The target was the cation tolerance protein CutA from Betaproteobacteria.

Target sequence: MSDSAAADTIIVLTNLPDREAALGLAQELVTRKLAACVNVLAAGTSVYRWRDKIETAQEVPVLVKTRAALYAEVEAAIIGRHPYELPEIIAVPVMRGLPEYLEWVVAETSISIG

Starting antibody Fv, with heavy (HC) and light (LC) chains each numbered sequentially: VH: QVQLQQSGADLVRPGASVKLSCTASGFDITIYIMHWVKQRPEQGLEWIGRIDATTGFTKYAPKFQDKATLTADTSSNTAYLQLSSLTSEDTAVYYCGRGAHLDSWGQGTTLTVSS VL: DIVMTQSQKLMSTSVGDRVSITCKASQIVRNILAWYQQKPGQSPKPLIYLASKRHTGVPDRFTGSGSGTDFTLTINNVQSDDLADYFCLQAYRQPNTFGAGTKLELK

In silico complex, binder last:
Amino acid sequence: MSDSAAADTIIVLTNLPDREAALGLAQELVTRKLAACVNVLAAGTSVYRWRDKIETAQEVPVLVKTRAALYAEVEAAIIGRHPYELPEIIAVPVMRGLPEYLEWVVAETSISIG
Amino acid sequence: QVQLQQSGADLVRPGASVKLSCTASGFDITIYIMHWVKQRPEQGLEWIGRIDATTGFTKYAPKFQDKATLTADTSSNTAYLQLSSLTSEDTAVYYCGRGAHLDSWGQGTTLTVSS
Amino acid sequence: DIVMTQSQKLMSTSVGDRVSITCKASQIVRNILAWYQQKPGQSPKPLIYLASKRHTGVPDRFTGSGSGTDFTLTINNVQSDDLADYFCLQAYRQPNTFGAGTKLELK
């Protein structure tokens, strides 16, 4: 029943260098109705290979709750704001969720068209 | 409702500096990345740089790295472009714009650098 | 820097025609491409963003298509009010870069 709403819902993951940058992104996405909710998590440690070196960085993970149809707009907003040369931007589908919550995600990411 | 109001035309001498302003109404400049663009007839449109008004973080196109300084004052909802060491090459119309898609543009400020 | 090439600098057309304006990126910019209309003495007016999405208030006779490196702005049923310069912008990589523009004029 809510499988269609769940299939339309995604979580976009990105990492920002600090909390102030993460909150700036979160405020933009919610205000523009590109996301229903953005979770700004506690800072964590990333380990990765970049240009043949293993690097370690402190980053703030960000979870964006939105509709799959809005991915391109969310991606563009992150690219335009992100300080990194190659920002992490990936999406995962929501397999299941509380139906009222999923409906709320749709409602908060929808603009009434007259 | 969304409007970017830029400062008026300016005539300046070579070697001087100028600070152009862009005041937003209908939205908070901390919500959108603010951009600046230079337009000359023969060189077309050139992206100068952008600023995150919340963090103060800026990026500039390489040719403007030593020419332009972007700042913002969140209390007045205003973004600024400062141009230094002016030459005739800086004579242009300058626009501010909102967000990654430049979905709103100011009216433009004509800067004339003349000896 | 990503170079945006609009190979036609000037295009002549008639009211009612269909016109296609092209923009080619030197590197992949995915779909993060916008189109603008500019008339003399005015600031650019947004037409299309994300390659194919019309900005609010833009007539549906303006359509954008393409992805990756090759993009097209199509104006169906050209009106006299459509005479302007048209240019693309990529915002996938900073520095963001503009095409040099295509001027549309009546025959």

None of these binders was made or assayed, and all structures and binding effects are predictions.

## Trial 1: four swaps across both chains

HC Ile31Leu, HC Thr54Lys, HC Phe57Met and LC Leu50Gln were combined. In the parent sequence, HC Ile31 lay against target Gln27, Glu28 and Thr31, and its backbone hydrogen-bonded to target Arg81. HC Thr54 touched target Glu20, HC Phe57 target Pro83, and LC Leu50 target Ala72 and Glu73.

The variant's predicted affinity decreased sharply. It could not be placed reliably on the target, and no single swap could be blamed.

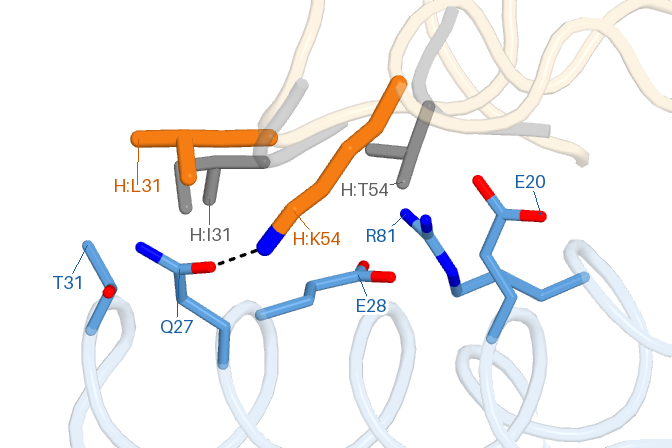
HC Ile31Leu and Thr54Lys with target Glu20, Gln27, Glu28, Thr31 and Arg81; old side chains are gray, new ones orange and target residues blue. Dashes in these pictures mark polar contacts in a single prediction; the text goes by what most predictions agree on, which may be fewer bonds.

## Trial 2: LC position 49

LC Tyr49Arg replaced a framework residue resting against target Glu73. Were the binder to take on this swap, the predicted result would be a loss of binding.

The arginine formed a salt bridge with Glu73, but the one from LC Lys53 disappeared. The two cations probably competed for the carboxylate, so the tyrosine contact was given up for no net gain.

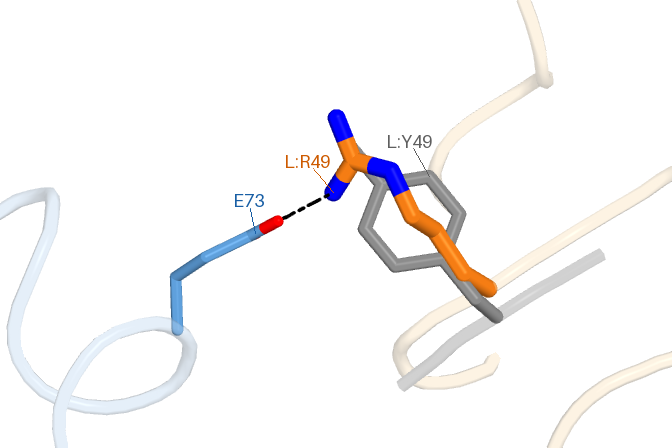
LC Tyr49Arg with target Glu73.

## Trial 3: HC position 59

HC Lys59Gln altered a CDR-H2 residue lying against Pro83 in a target loop. The swap was expected to weaken binding greatly.

No dependable binding arrangement emerged. Glutamine is shorter and uncharged, so lysine's reach or charge may have mattered here.

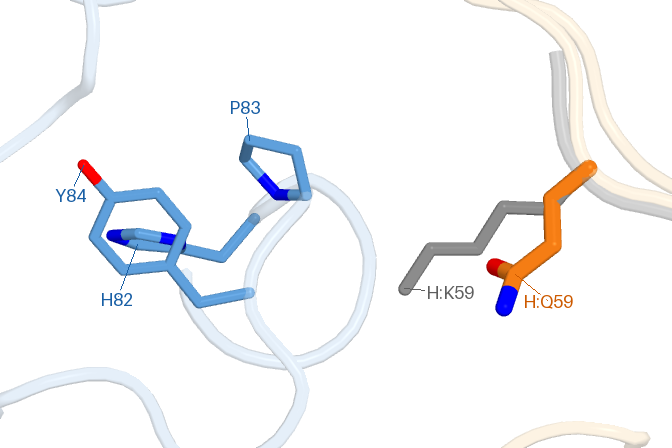
HC Lys59Gln overlaid on the parent pose, with target His82, Pro83 and Tyr84.

## Trial 4: LC position 50

LC Leu50Gly removed the CDR-L2 side chain covering Ala72 and Glu73 on a target helix. The predicted effect on affinity was strongly detrimental.

The complex was too uncertain to assign contacts. Glycine presumably left that surface uncovered and made the loop more flexible.

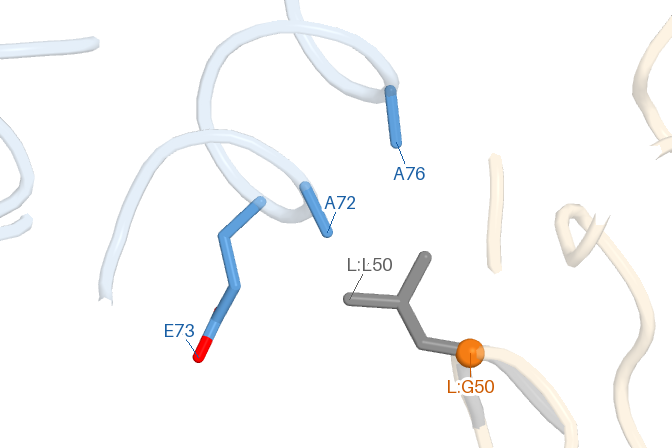
LC Leu50Gly overlaid on the parent pose, with target Ala72, Glu73 and Ala76.

## Trial 5: HC position 32

HC Tyr32Pro replaced the CDR-H1 ring that lay against target Arg32. Predicted affinity went down.

Proline only grazed target Glu28 and Arg81, and LC Gln94 lost its hydrogen bond to the target Gly80 backbone. An aromatic face suits arginine's flat, charged group, and losing that pairing was a plausible cause.

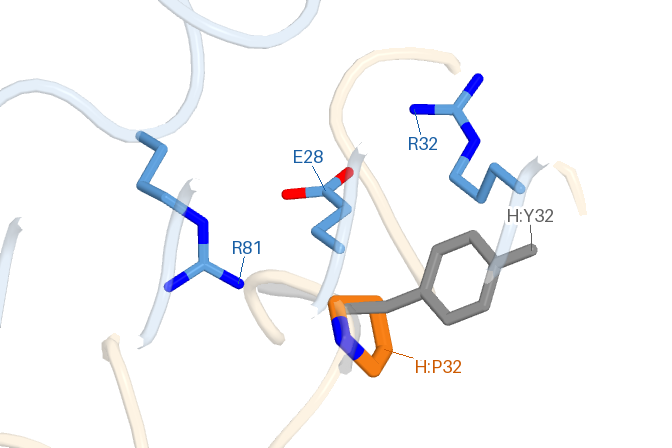
HC Tyr32Pro with target Glu28, Arg32 and Arg81.

## Trial 6: HC position 32 and three LC positions

HC Tyr32Trp was combined with LC Tyr49Asn, Lys53Ser and Arg93Tyr. Originally, HC Tyr32 contacted target Arg32, LC Tyr49 and Lys53 engaged target Glu73, and LC Arg93 brushed target Glu85. The variant's computed affinity fell far below that of the parent sequence.

Tryptophan kept the Arg32 contact, but none of the new LC residues held the target consistently, and the LC Gln94 hydrogen bond was lost. Releasing Glu73 probably contributed, although the swaps were not separated.

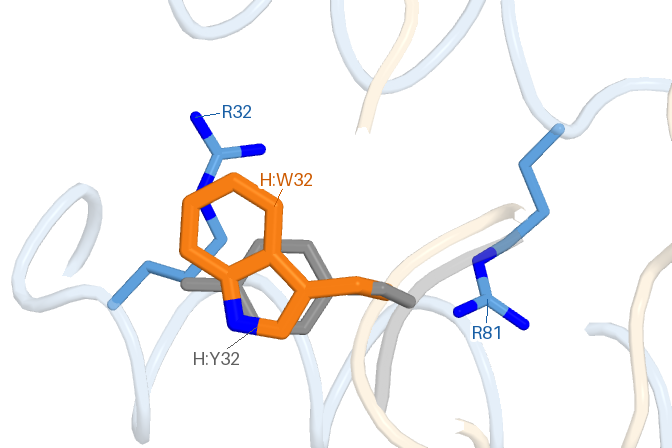
HC Tyr32Trp with target Arg32 and Arg81.

## Trial 7: CDR-H1 and CDR-L1

HC Ile31Arg, Tyr32Phe and Ile33Phe were joined by LC Arg30Gly. The old HC residues contacted the target helix from Gln27 to Arg32, as well as Arg81, while LC Arg30 formed a salt bridge with target Glu75. With these swaps, the binder would be predicted to suffer a large loss of binding.

No reliable complex was obtained. Crowding at HC positions 31 and 33 and removal of the salt bridge were both possible causes.

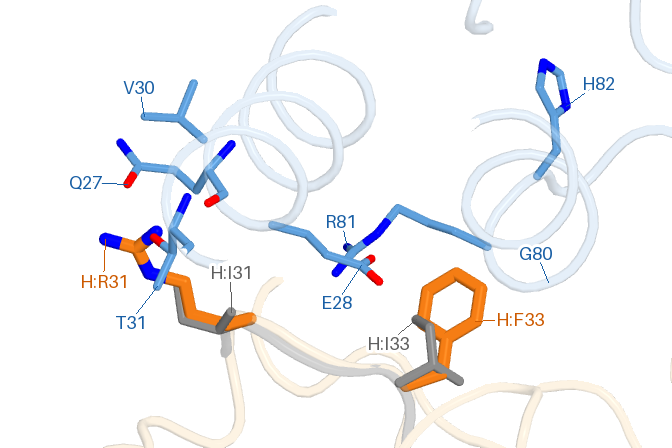
HC Ile31Arg and Ile33Phe overlaid on the parent pose, with target Gln27, Glu28, Thr31 and Arg81.

## Trial 8: HC position 54

HC Thr54Val exchanged a hydroxyl for a methyl on the CDR-H2 residue touching target Glu20. The swap was expected to improve binding and was carried forward.

Valine kept the same contact. Its similar shape and nonpolar surface may have better suited the hydrocarbon stem of the glutamate.

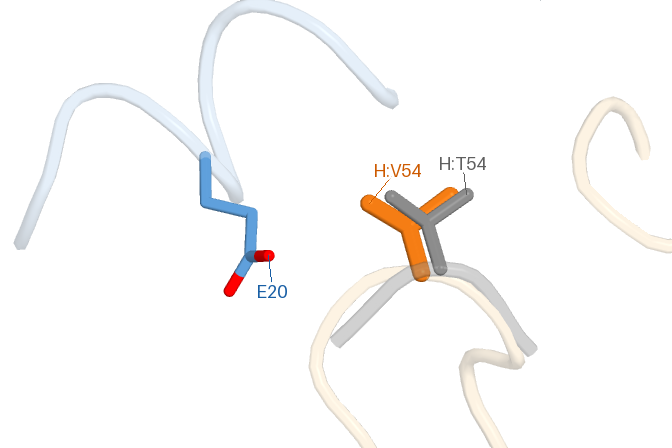
HC Thr54Val with target Glu20.

## Trial 9: HC position 31

HC Ile31Trp enlarged the residue seated against target Gln27, Glu28 and Thr31. The modelled effect on affinity was severely detrimental, and the parent sequence stood.

The binder's placement became uncertain. The indole was probably too bulky for this helix surface, and may also have disturbed the backbone hydrogen bond to target Arg81.

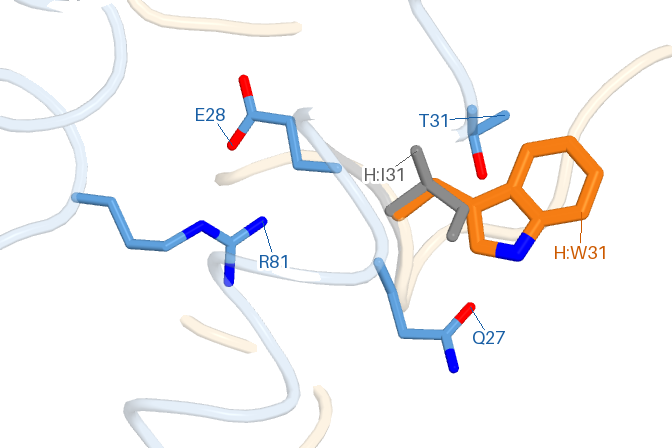
HC Ile31Trp overlaid on the parent pose, with target Gln27, Glu28, Thr31 and Arg81.

## Trial 10: HC position 32

HC Tyr32Asp substituted an acid for the ring contacting target Arg32. Predicted affinity dropped steeply.

No credible pose supported a new salt bridge. As with proline, the missing aromatic surface was a likely cause, and nearby target Glu28 may have repelled the aspartate.

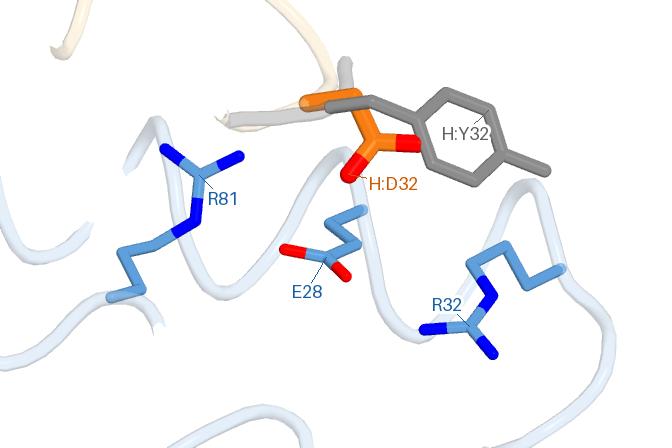
HC Tyr32Asp overlaid on the parent pose, with target Glu28, Arg32 and Arg81.

## Trial 11: HC position 52

HC Asp52Trp replaced the CDR-H2 salt-bridge partner of target Arg81. The variant showed a large decrease in computed affinity.

Its contacts could not be resolved. The swap removed the complementary charge and added considerable bulk, either of which could have disrupted the site.

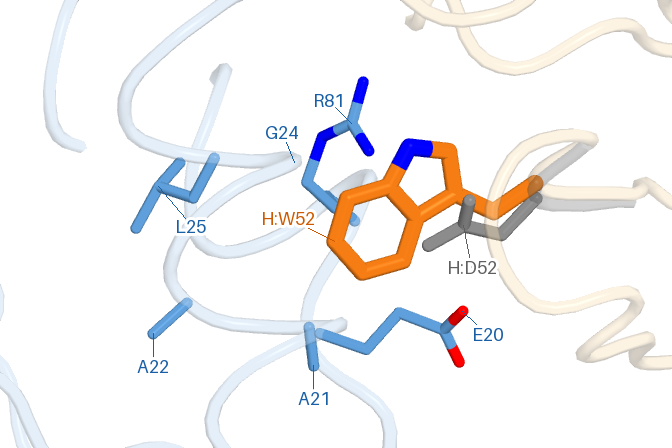
HC Asp52Trp overlaid on the parent pose, with target Glu20, Ala21, Gly24, Leu25 and Arg81.

## Trial 12: HC position 33

HC Ile33Val shortened a residue lying against target Arg81 by one carbon. The predicted result was an improvement in binding, and the swap entered the parent sequence.

Valine retained the contact. In addition, HC Thr30 gained a backbone hydrogen bond to Arg81, and HC Val54 reached target Gly24. The smaller side chain apparently let the HC loops settle closer.

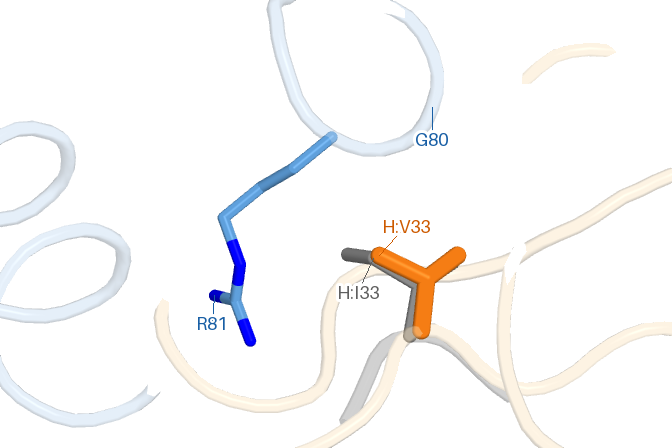
HC Ile33Val with target Gly80 and Arg81.

## Trial 13: CDR-H1 and two LC positions

HC Ile31Phe and Tyr32Ser were combined with LC Ile32Ser and Tyr49Leu. The old HC pair contacted the target helix from Gln27 to Arg32, LC Ile32 touched target Ala76, and LC Tyr49 by now only skimmed target Glu73. The combination was expected to weaken binding substantially.

No trustworthy arrangement was found. Added bulk at HC position 31 and loss of the ring at HC position 32 echoed earlier trials, but neither was isolated here.

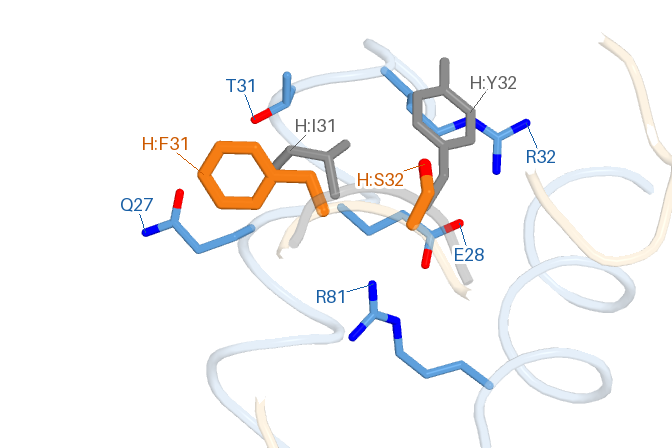
HC Ile31Phe and Tyr32Ser overlaid on the parent pose, with target Gln27, Glu28, Thr31, Arg32 and Arg81.

## Trial 14: two swaps on each chain

HC Phe57Arg and Ala100Pro were combined with LC Ile32Thr and His55Tyr. HC Phe57 had contacted target Pro83, HC Ala100 had grazed target Ala76 and Gly80, LC Ile32 had rested on Ala76, and LC His55 had made no lasting contact. The predicted effect on affinity was beneficial, and all four swaps were kept.

HC Arg57 stayed against Pro83 and added a salt bridge to target Asp18. HC Pro100 settled onto Ala76 as LC Thr32 largely withdrew, while LC Tyr55 remained uninvolved. Proline may have stiffened CDR-H3, but the gain could not be assigned to one swap.

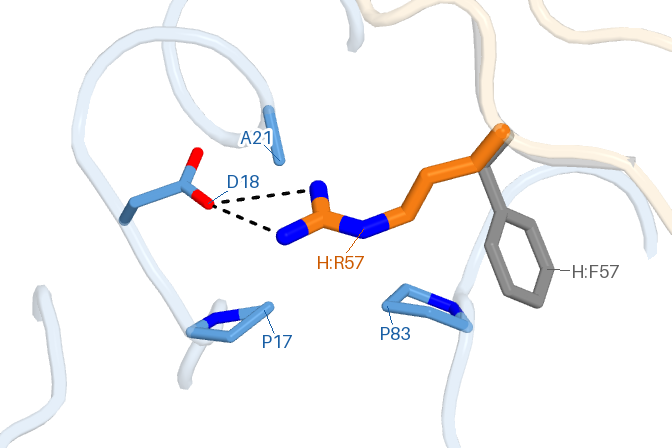
HC Phe57Arg with target Pro17, Asp18, Ala21 and Pro83.

## Trial 15: HC position 57

HC Arg57Phe reverted the residue contacting target Asp18 and Pro83. Predicted affinity stayed about level, and the parent sequence kept arginine.

Phenylalanine preserved the Pro83 contact without the salt bridge, and HC Arg50 came to lie against target Arg81. The salt bridge therefore seemed dispensable, suggesting that the previous gain came from among the other three swaps.

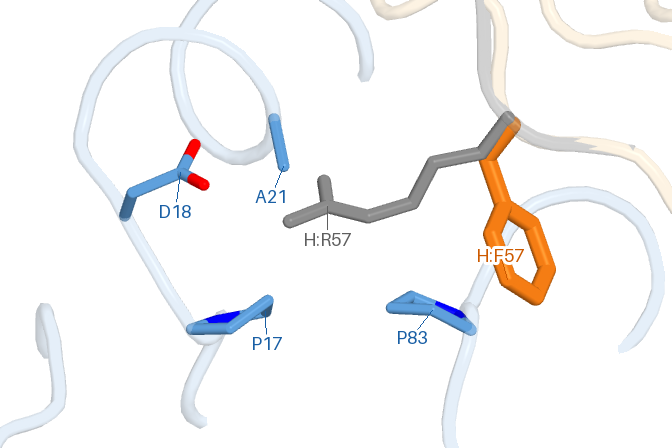
HC Arg57Phe with target Pro17, Asp18, Ala21 and Pro83.

## Trial 16: LC position 94

LC Gln94Ser shortened the CDR-L3 residue hydrogen-bonded to the target Gly80 backbone. The variant's computed affinity roughly matched that of the parent sequence, and the swap was not adopted.

Serine made no persistent contact, but HC Arg50 gained a hydrogen bond to the target Ile79 backbone and contact with Gly80. This rearrangement may have compensated.

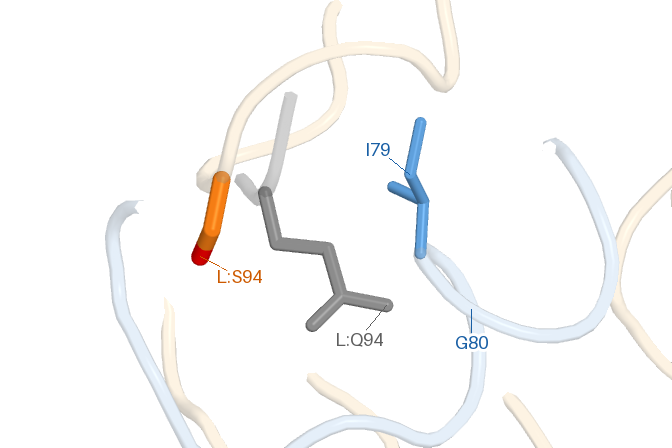
LC Gln94Ser with target Ile79 and Gly80.

## Final design and target preferences

The best design came from trial 14 and carried HC Ile33Val, Thr54Val, Phe57Arg and Ala100Pro with LC Ile32Thr and His55Tyr. It was predicted to bind far better than the starting design, through a confidently modelled interface.

Final sequence: VH: QVQLQQSGADLVRPGASVKLSCTASGFDITIYVMHWVKQRPEQGLEWIGRIDAVTGRTKYAPKFQDKATLTADTSSNTAYLQLSSLTSEDTAVYYCGRGPHLDSWGQGTTLTVSS VL: DIVMTQSQKLMSTSVGDRVSITCKASQIVRNTLAWYQQKPGQSPKPLIYLASKRYTGVPDRFTGSGSGTDFTLTINNVQSDDLADYFCLQAYRQPNTFGAGTKLELK

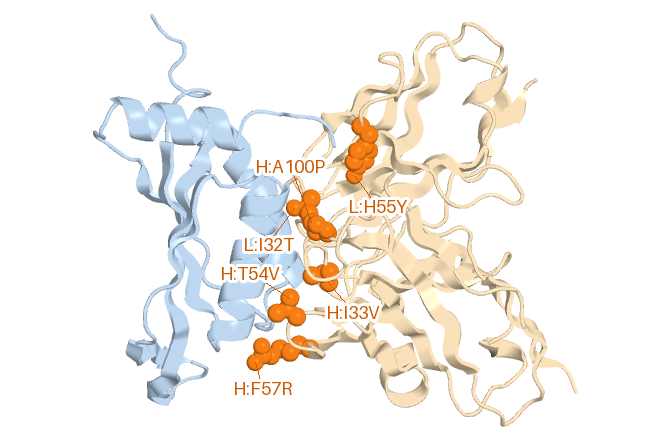
The final complex, with the target pale blue, the binder pale orange and side chains differing from the start as orange spheres.

The predictions favored a close fit around target Arg81, with an acid at HC 52, a compact valine at HC 33 and backbone hydrogen bonds from HC 30 and 31. Along the target helix from Glu20 to Arg32, they favored valine at HC 54, isoleucine at HC 31 and tyrosine at HC 32. Against target Pro83, they favored lysine at HC 59 and accepted either arginine or phenylalanine at HC 57.

On the target helix from Ala72 to Gly80, the favored design placed nonpolar LC Leu50 over Ala72 and Glu73, with cationic LC Lys53 and Arg30 paired to Glu73 and Glu75. HC Pro100 covered target Ala76 and LC Tyr92 covered target Ile79, although neither was tested alone.

The predictions disfavored tryptophan at HC 31 or 52, proline or aspartate at HC 32, glutamine at HC 59, glycine at LC 50 and a competing arginine at LC 49. Overall, they favored preserving the existing contacts and refining their fit over adding bulk or extra salt bridges.